Tuning an antibody Fv against a putative pre-16S rRNA nuclease

The surface this antibody covers is built from an exposed, partly hydrophobic loop and the helices beside it, with charged side chains around the rim. It belongs to a putative pre-16S rRNA nuclease from Candidatus Peregrinibacteria.

Target sequence: MRLLSLDVGGKRTGVAYYDDATDIVLPLDTITHPSDEMLIEHVRALCSERNIDRVIVGLPLLPSGKEGAQSRATRAVADRLQATGIDVLLLDERYTTEALDNPDAAAACTLLRTYIERKDRGRS

Starting Fv: VH: QVQLVQSGAEVKKPGASVKVSCKAFGYALKYLLVHWVRQAPGQGLEWVGWIYFVNGKTRYAQKFQGRVTMTRDTSISTAYMELSRLRSDDTAVYYCARLPFFGPPSKHSWGQGTMVTVSS VL: DIQMTQSPSSVSASVGDRVTIACQASQYINTLLNWYQQRPGKAPQLLIYKASTLQSGVPSRFSGSGSGTDFTLTINSLQPEDFATYYCQQVKLNSTTFGGGTKLEIK

Backbone model:
């Protein structure tokens, strides 16, 4: 199982990668995108090149648990990715920036680590 | 930026072992993947393996299975490669490196190299 | 492990020439291939990743092509600073391998 995670922002999206054959999480270079269309095209290319099975997208809900403008924008990106045939899962997660040499990828790594840990607990 | 600094040159006899260190400097080395690559004098590059800093997981090239051990000490941000039962054809410069894996590789770096000489 | 076969092992060319270096993988690797330049006494430097994408700061006279098992590096209008050894590298996370190298000598 090969996974990609996205921490979607307006112009910059953090990216991380996981492959269960190695069982490691790697931060990837940030996607800089002037539009959602460019982000979607970039992610689609990544998924094809690396045979990604699932894309995990962080969903930034309001403290109330309701969606705000940011979470609706993120869901629109996820929906468009899914429309291209990519298996997408939204994960309700508050992420923290870790001190990495790529701060944008820190949140994507945390998101992907959280997804893997939750999935493992649910299976055990 | 991640900078890699290696230990100094080593001279060993056949049958001995050598342990080369690679200290990483930079931010948040948690997800660092350190490759080891060697180059015999006048020869090409040869991948030895990698170590993942988070949990010490490793992958070794088949040629080195059973002779190489890679470890790390997260408290001092240092990776190690130990090669045992040395032979004269193990004489090489040994590099640690952060190699590009996927997509735009804005972050790649090589250590300065460590010469290991195996001679009688 | 995947074997990477580079050819030629050396080439001698003049400034302004076009040089093509080949790399063949023993198994299908899609576009998961890098090209490196190594000057004498220096660590290798990345030129091209994903078979055809130039690294930032690499002159446009360098280009890469290919997918699957057969790949090429082309240097158009060879310059004196291009004297170096060139390596291909397959980049799978489980293991990676380098080609044997191509030494480019400038007349």
């Amino acid at each position: 199982m090969r996974l990609l995670s996205l921490d979607v922002g307006g112009k910059r999206t953090g990216v991380a990668y996981y492959d269960d054959a190695t069982d490691i999480v790697l931060p990837l270079d940030t996607i800089t995108h002037p539009s959602d269309e460019m982000l979607i095209e970039h992610v689609r290319a990544l998924c094809s090149e690396r045979n990604i099975d699932r894309v995990i997208v962080g969903l930034p809900l309001l403290p109330s648990g309701k969606e705000g403008a940011q979470s609706r924008a993120t869901r629109a990106v996820a929906d468009r990715l899914q429309a291209t045939g990519i298996d997408v899962l939204l994960l309700d997660e508050r992420y923290t920036t870790e001190a990495l040499d790529n701060p944008d990828a820190a949140a994507a790594c945390t998101l992907l680590r959280t997804y893997i840990e939750r999935k493992d607990r649910g299976r055990s | 930026q991640v900078q890699l600094v290696q230990s100094g040159a080593e001279v060993k006899k056949p049958g001995a072992s050598v342990k080369v260190s690679c200290k990483a400097f930079g931010y948040a080395l948690k997800y660092l993947l350190v490759h080891w690559v060697r180059q015999a004098p006048g020869q090409g590059l040869e991948w030895v393996g990698w170590i993942y800093f988070v949990n010490g997981k490793t992958r070794y090239a088949q040629k080195f299975q059973g002779r190489v051990t890679m470890t790390r000490d997260t408290s001092i941000s240092t990776a190690y490669m130990e090669l045992s039962r040395l032979r004269s054809d193990d004489t090489a410069v040994y590099y640690c490196a952060r190699l590009p894996f996927f997509g735009p590789p804005s972050k790649h770096s090589w250590g300065q190299g460590t010469m290991v000489t195996v001679s009688s | 492990d995947i074997q990477m076969t580079q050819s030629p092992s050396s080439v001698s060319a003049s400034v302004g020439d076009r040089v093509t270096i080949a790399c063949q993988a023993s198994q299908y690797i899609n576009t998961l291939l890098n090209w490196y330049q190594q000057r004498p006494g220096k660590a290798p430097q990345l030129l091209i990743y994903k078979a055809s994408t130039l690294q930032s700061g690499v002159p446009s006279r360098f280009s890469g092509s290919g997918s699957g098992t057969d790949f090429t590096l082309t240097i158009n209008s060879l310059q004196p600073e291009d004297f170096a050894t060139y390596y291909c590298q397959q980049v799978k996370l489980n293991s990676t391998t380098f080609g044997g190298g191509t030494k480019l000598e400038i007349k």

No experiment backs the structures or binding outcomes here; all are computed predictions. Numbering runs sequentially along each chain. Binder residues carry VH or VL, and unprefixed residues are the target's. Each mutant is made from and compared with the baseline, the best design so far.

Q: VL Lys92 has no steady target contact, and VL Asn94 grazes Ala21 and Thr22. Do VL Lys92Asp and VL Asn94Val enhance predicted binding?

A: Yes, and both enter the baseline. VL Asp92 brushes Arg50, VL Val94 stays marginal, and VL Asn30 gains a hydrogen bond to the Ser48 backbone. Trading positive for negative charge near an arginine plausibly helps, though neither change is tested alone.

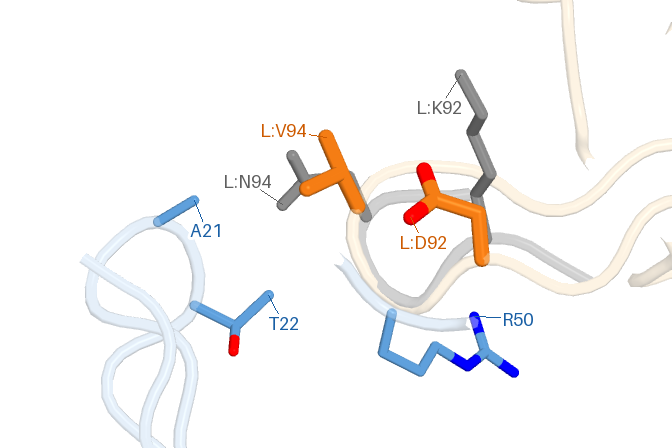
VL Asn94Val and VL Lys92Asp beside Ala21, Thr22 and Arg50, with old side chains gray, new ones orange and target residues blue. Each close-up shows one of several predicted models, with close polar atoms joined by dashes; the discussion ignores those that don't recur across predictions.

Q: VH Ala28 just reaches Asn102. Does VH Ala28Asn make a better or a worse binder?

A: Neither; predicted binding is comparable, and the baseline stands. The asparagine finds no steady partner, suggesting that this edge position contributes little.

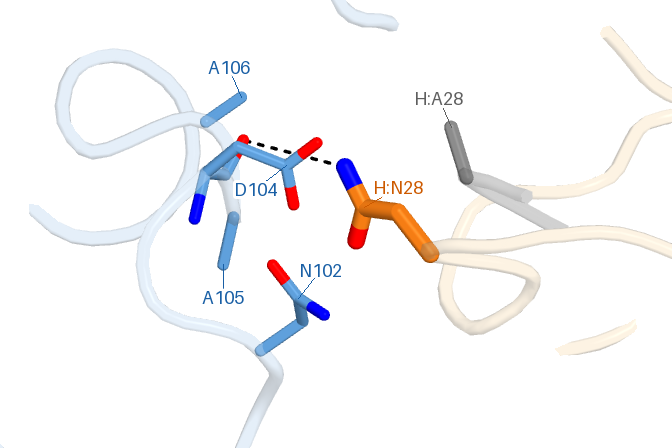
VH Ala28Asn near Asn102, Asp104, Ala105 and Ala106.

Q: VL Val91 hydrogen-bonds to Arg50 through its backbone. Is VL Val91Glu predicted to bind more strongly?

A: No, it appears comparable and is not kept. Glutamate forms a salt bridge with Arg50, but VL Leu93 loses contact with Tyr17 and Leu26, which may offset the gain.

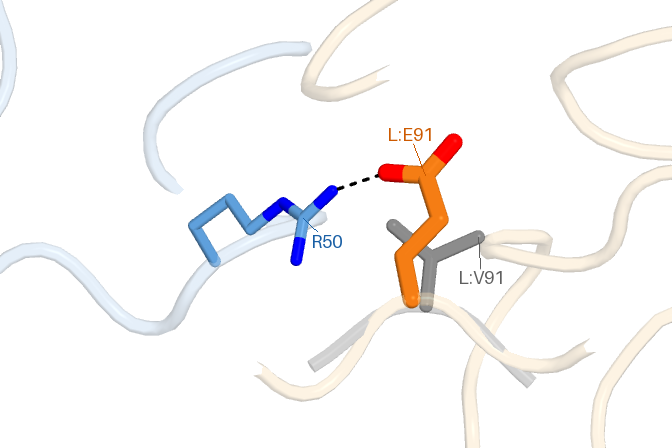
VL Val91Glu beside Arg50.

Q: VH Tyr27 makes no steady contact, and VL Val91 has its backbone bond to Arg50. Do VH Tyr27Lys and VL Val91Asp enhance binding?

A: Yes, predicted binding improves, and both are carried forward. VL Asp91 keeps the backbone bond and adds a salt bridge to Arg50, while VH Lys27 finds no partner. Aspartate's shorter reach may suit this spot better than glutamate's, but the VH change could also contribute.

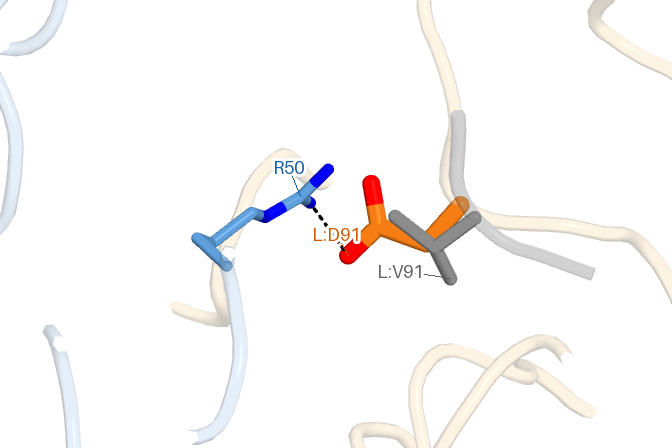
VL Val91Asp beside Arg50.

Q: VH Gly103 grazes Asp29, and VL Val94 skims Asp19, Ala21 and Thr22. Do VH Gly103Met and VL Val94Pro make a better or a worse binder?

A: A worse one, by prediction, so both are dropped. The proline rests against Thr22, the methionine makes no lasting contact, and VL Leu93 loses Leu26. Removing a glycine and adding a proline both restrict the backbone, so either loop may be strained.

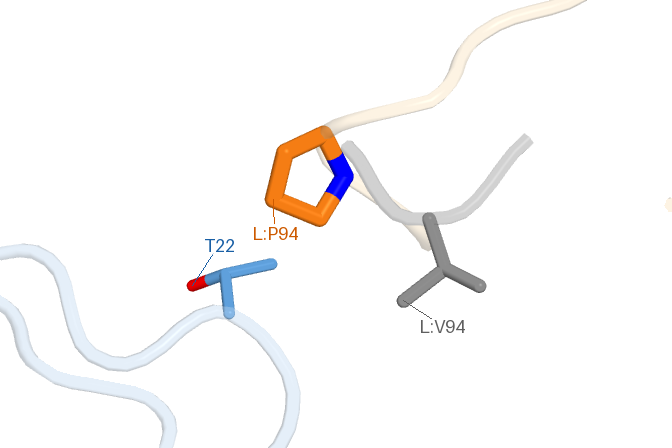
VL Val94Pro beside Thr22, with the old binder laid onto the new pose.

Q: VL Leu32 lies against Arg50. Is VL Leu32Asn predicted to bind more strongly?

A: No, it appears comparable, and leucine stays. Asparagine keeps that packing and hydrogen-bonds to Arg50 and the Glu49 backbone, while VH Phe101 loses Leu26. The new bonds may only repay the cost of taking an amide out of water.

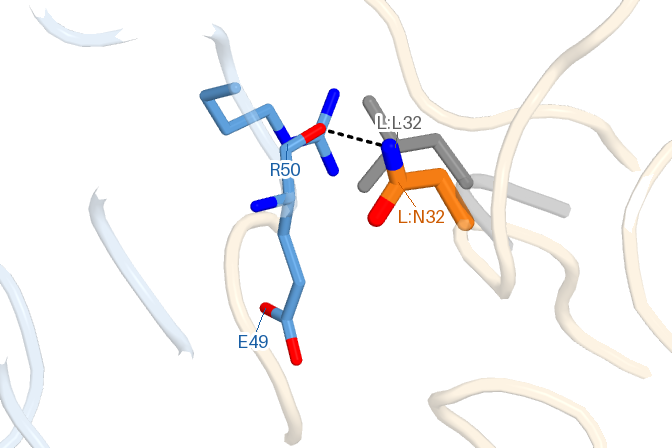
VL Leu32Asn beside Glu49 and Arg50.

Q: VH Tyr52 covers Ile24, Val25 and Leu26 and hydrogen-bonds to the Val25 backbone, while VL Asp91 pairs with Arg50. Do VH Tyr52Val and VL Asp91Glu enhance binding?

A: No, they reduce predicted binding and are discarded. Glutamate preserves the bonds to Arg50, whereas valine only brushes Ile24 and Leu26 and loses the hydrogen bond. The missing tyrosine is the likelier cause, though the pair leaves this unsettled.

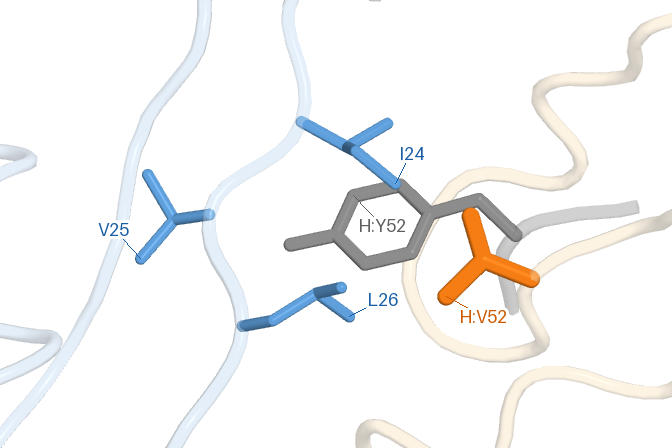
VH Tyr52Val beside Ile24, Val25 and Leu26.

Q: VH Tyr31 sits among Val25, Pro27, Cys109 and Arg113, and VH Val54 has no steady contact. Do VH Tyr31Asn and VH Val54Asp give a better or a worse binder?

A: A worse one in the model, so the baseline holds. VH Asp54 forms a salt bridge with Arg113, but VH Asn31 retains only Pro27. The ion pair probably cannot replace the ring's broad packing.

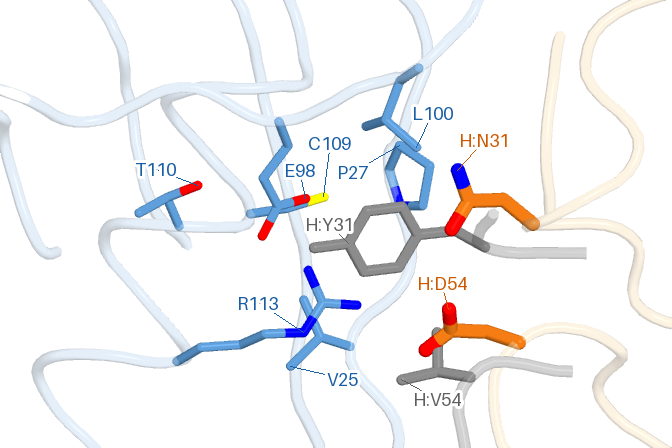
VH Tyr31Asn and VH Val54Asp amid target residues including Val25, Pro27, Cys109 and Arg113.

Q: VH Lys30 forms a salt bridge with Glu98, and VH Trp50 covers Thr22 and Ile24. Is the mutant with VH Lys30Arg and VH Trp50Ile predicted to bind more strongly?

A: No, it appears to bind far more weakly and is set aside. The arginine merely grazes Asp101, and the isoleucine has no steady contact. VH Leu33 also loses Ile24, and VH Tyr52 its bond to Val25. Removing the large ring may unseat its neighbours, and the lost Glu98 bridge may add to the cost.

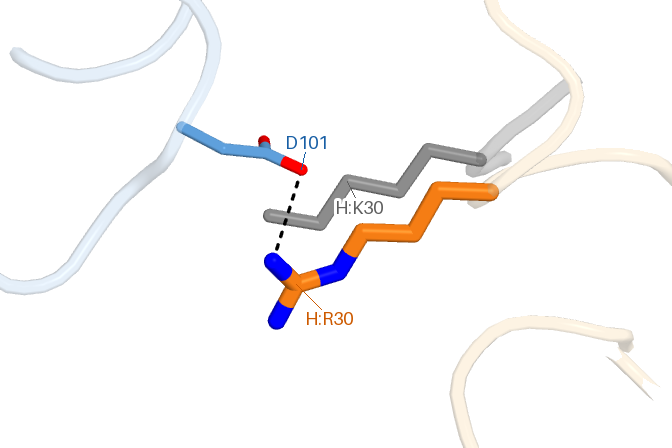
VH Lys30Arg near Asp101, with the old binder laid onto the new pose.

Q: VL Asn30 hydrogen-bonds to the backbone of Ser48 and Glu49. Does VL Asn30Asp enhance binding?

A: No, predicted binding falls, and asparagine stays. Aspartate only skims those residues. It lacks the amide's hydrogen-bond donor and brings negative charge near Glu49, which likely explains the loss.

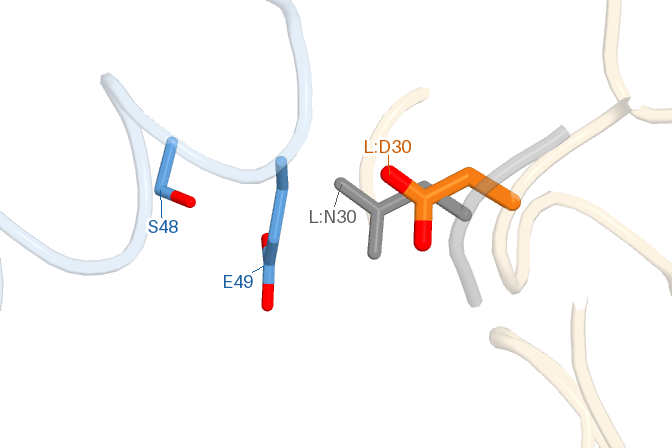
VL Asn30Asp beside Ser48 and Glu49.

Q: VH Phe102 rests on Leu46, Glu49 and Arg50. Does VH Phe102Val make a better or a worse binder?

A: Neither; it is predicted to be comparable and is not adopted. Valine contacts Leu28, Leu46 and Arg50, so a smaller hydrophobic side chain seems sufficient here.

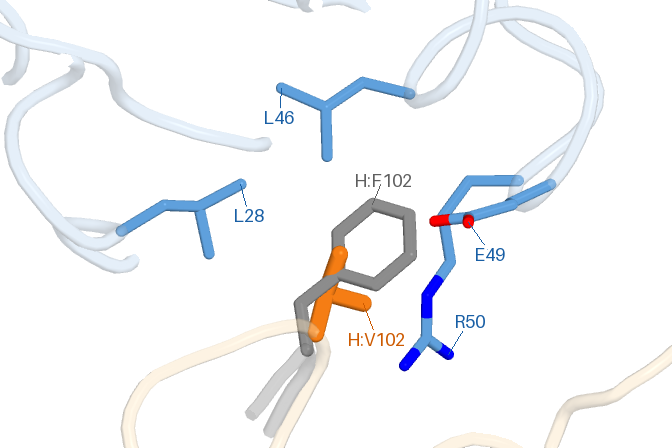
VH Phe102Val beside Leu28, Leu46, Glu49 and Arg50.

Q: VH Phe101 nestles among Tyr17, Leu26, Leu28 and Arg50, while VH Lys107 lacks a steady contact. Are VH Phe101Leu and VH Lys107Leu predicted to strengthen binding?

A: No, binding appears weaker, and neither is kept. VH Leu101 only brushes Leu26 and Arg50, VH Leu107 has no partner, and VH Phe102 loses Leu46 and Glu49. Leucine probably underfills the ring's site, though the lysine's removal may matter too.

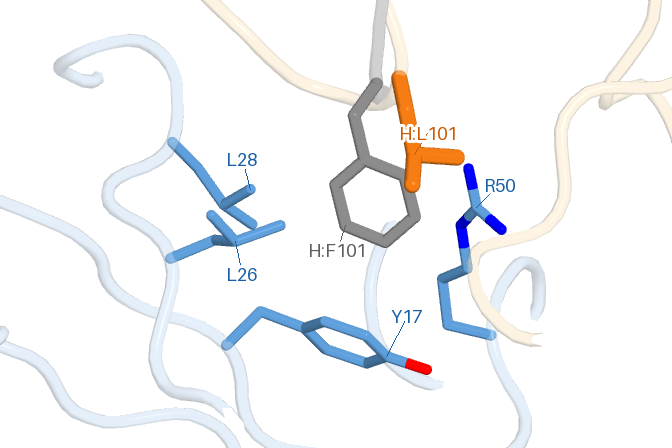
VH Phe101Leu beside Tyr17, Leu26, Leu28 and Arg50.

Q: VL Thr31 grazes Glu49, and VL Leu32 leans on Arg50. Do VL Thr31Asn and VL Leu32Asp enhance binding?

A: No, they reduce modelled binding and are dropped. VL Asn31 stays marginal. VL Asp32 forms a salt bridge with Arg50, but VL Asp91 loses its backbone bond to that arginine and VL Asn30 its bond to Ser48. Another carboxylate may disturb an already acidic cluster.

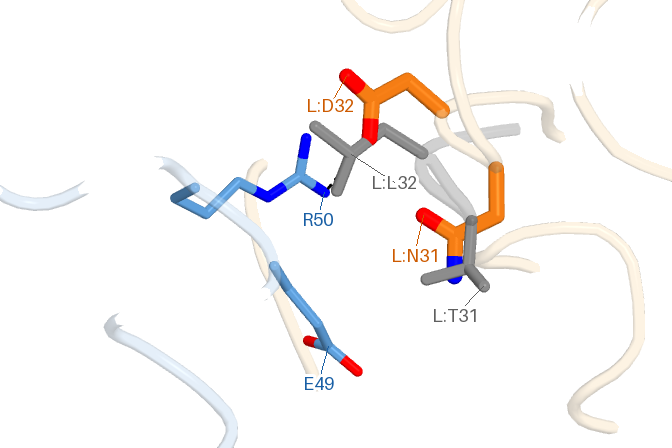
VL Leu32Asp and VL Thr31Asn beside Glu49 and Arg50.

Q: VH Tyr31 contacts Val25, Pro27, Cys109 and Arg113, and VL Val94 skims Asp19, Ala21 and Thr22. Do VH Tyr31Trp and VL Val94Phe make a better or a worse binder?

A: A far worse one, by prediction, so the baseline stands. Tryptophan trades Arg113 for Ala106, phenylalanine settles on Ala21 and Thr22, and VH Lys57 loses Ile24. The added bulk may fit poorly, but the contacts do not explain so large a drop.

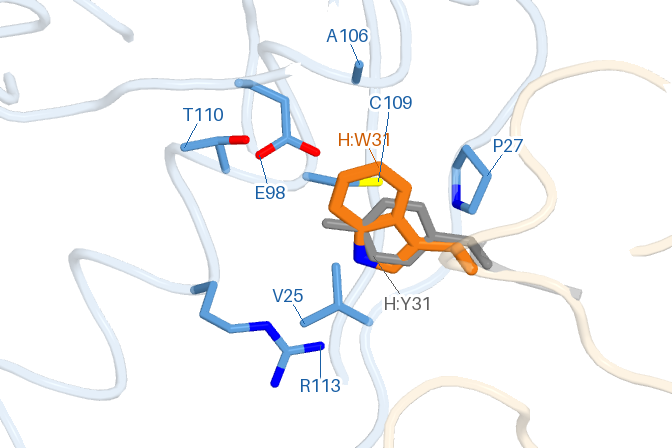
VH Tyr31Trp amid target residues including Val25, Pro27, Ala106, Cys109 and Arg113.

Q: VH Phe101 spans Tyr17, Leu26, Leu28 and Arg50, and VL Val94 lies loosely by Asp19, Ala21 and Thr22. Are VH Phe101Val and VL Val94His predicted to strengthen binding?

A: No, binding appears weaker, and both are discarded. Histidine hydrogen-bonds to Asp19 and meets Ala21, but valine keeps only Leu26, and VH Phe102 again loses Leu46 and Glu49. As with leucine, the missing ring is a plausible cause.

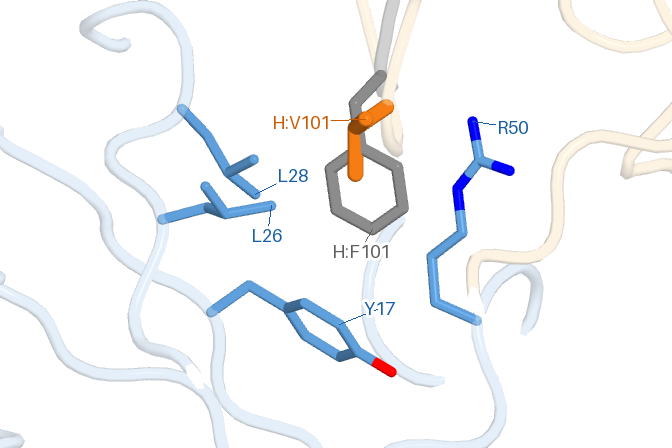
VH Phe101Val beside Tyr17, Leu26, Leu28 and Arg50.

Q: VH Pro104 lies against Asp29. Does VH Pro104Ser enhance binding?

A: Yes, it enhances predicted binding and joins the baseline. Serine contacts Leu28, VH Gly103 gains a backbone-to-backbone hydrogen bond with Asp29, and VH Lys107 forms a salt bridge with that same aspartate. Freed from proline's constraint, CDR-H3 probably settles more closely along the target loop.

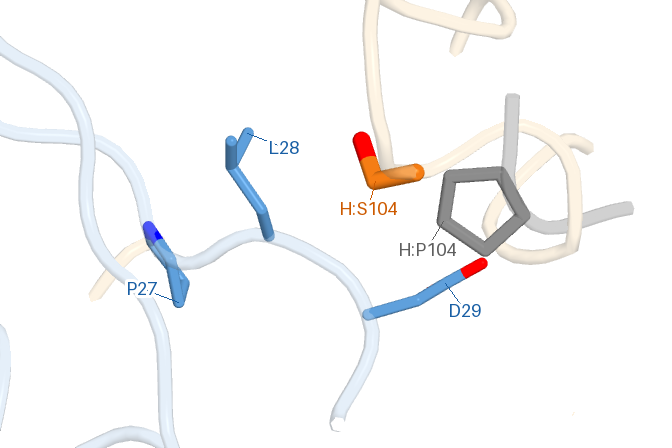
VH Pro104Ser beside Pro27, Leu28 and Asp29.

This last baseline is the best design, predicted to bind far better than the start. It carries VH Tyr27Lys, VH Pro104Ser, VL Val91Asp, VL Lys92Asp and VL Asn94Val.

Final Fv: VH: QVQLVQSGAEVKKPGASVKVSCKAFGKALKYLLVHWVRQAPGQGLEWVGWIYFVNGKTRYAQKFQGRVTMTRDTSISTAYMELSRLRSDDTAVYYCARLPFFGSPSKHSWGQGTMVTVSS VL: DIQMTQSPSSVSASVGDRVTIACQASQYINTLLNWYQQRPGKAPQLLIYKASTLQSGVPSRFSGSGSGTDFTLTINSLQPEDFATYYCQQDDLVSTTFGGGTKLEIK

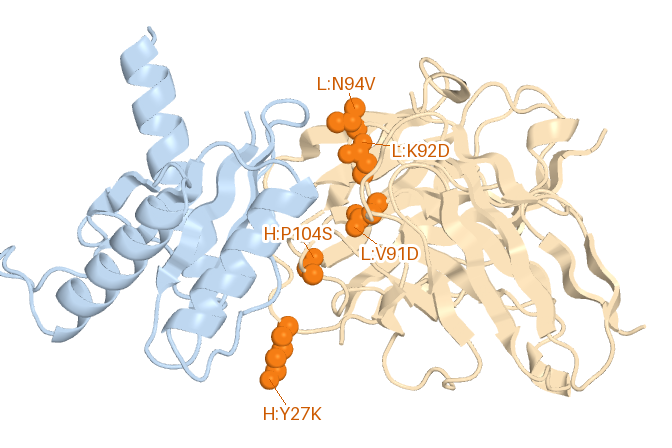
The final complex, with the target pale blue, the binder pale orange and side chains that differ from the start as orange spheres.

What does this target want from a binder? Along the loop from Thr22 to Leu28, the predictions favor keeping the aromatics VH Tyr31, VH Trp50, VH Tyr52 and VH Phe101, although each is replaced only alongside another change. VH Phe102 can shrink to valine. Near Asp29, they favor a pliable CDR-H3, with VH Gly103 and VH Ser104 following the target loop and VH Lys107 supplying positive charge.

Around Arg50, the predictions favor VL Asp91 and VL Asp92, both salt-bridged to it in the final model, a neutral leucine or asparagine at VL position 32, and the hydrogen-bond donor of VL Asn30 facing the nearby helix backbone. They argue against further acids in CDR-L1, against enlarging VH position 31 and VL position 94 together, and against giving up broad aromatic packing for an isolated polar bond.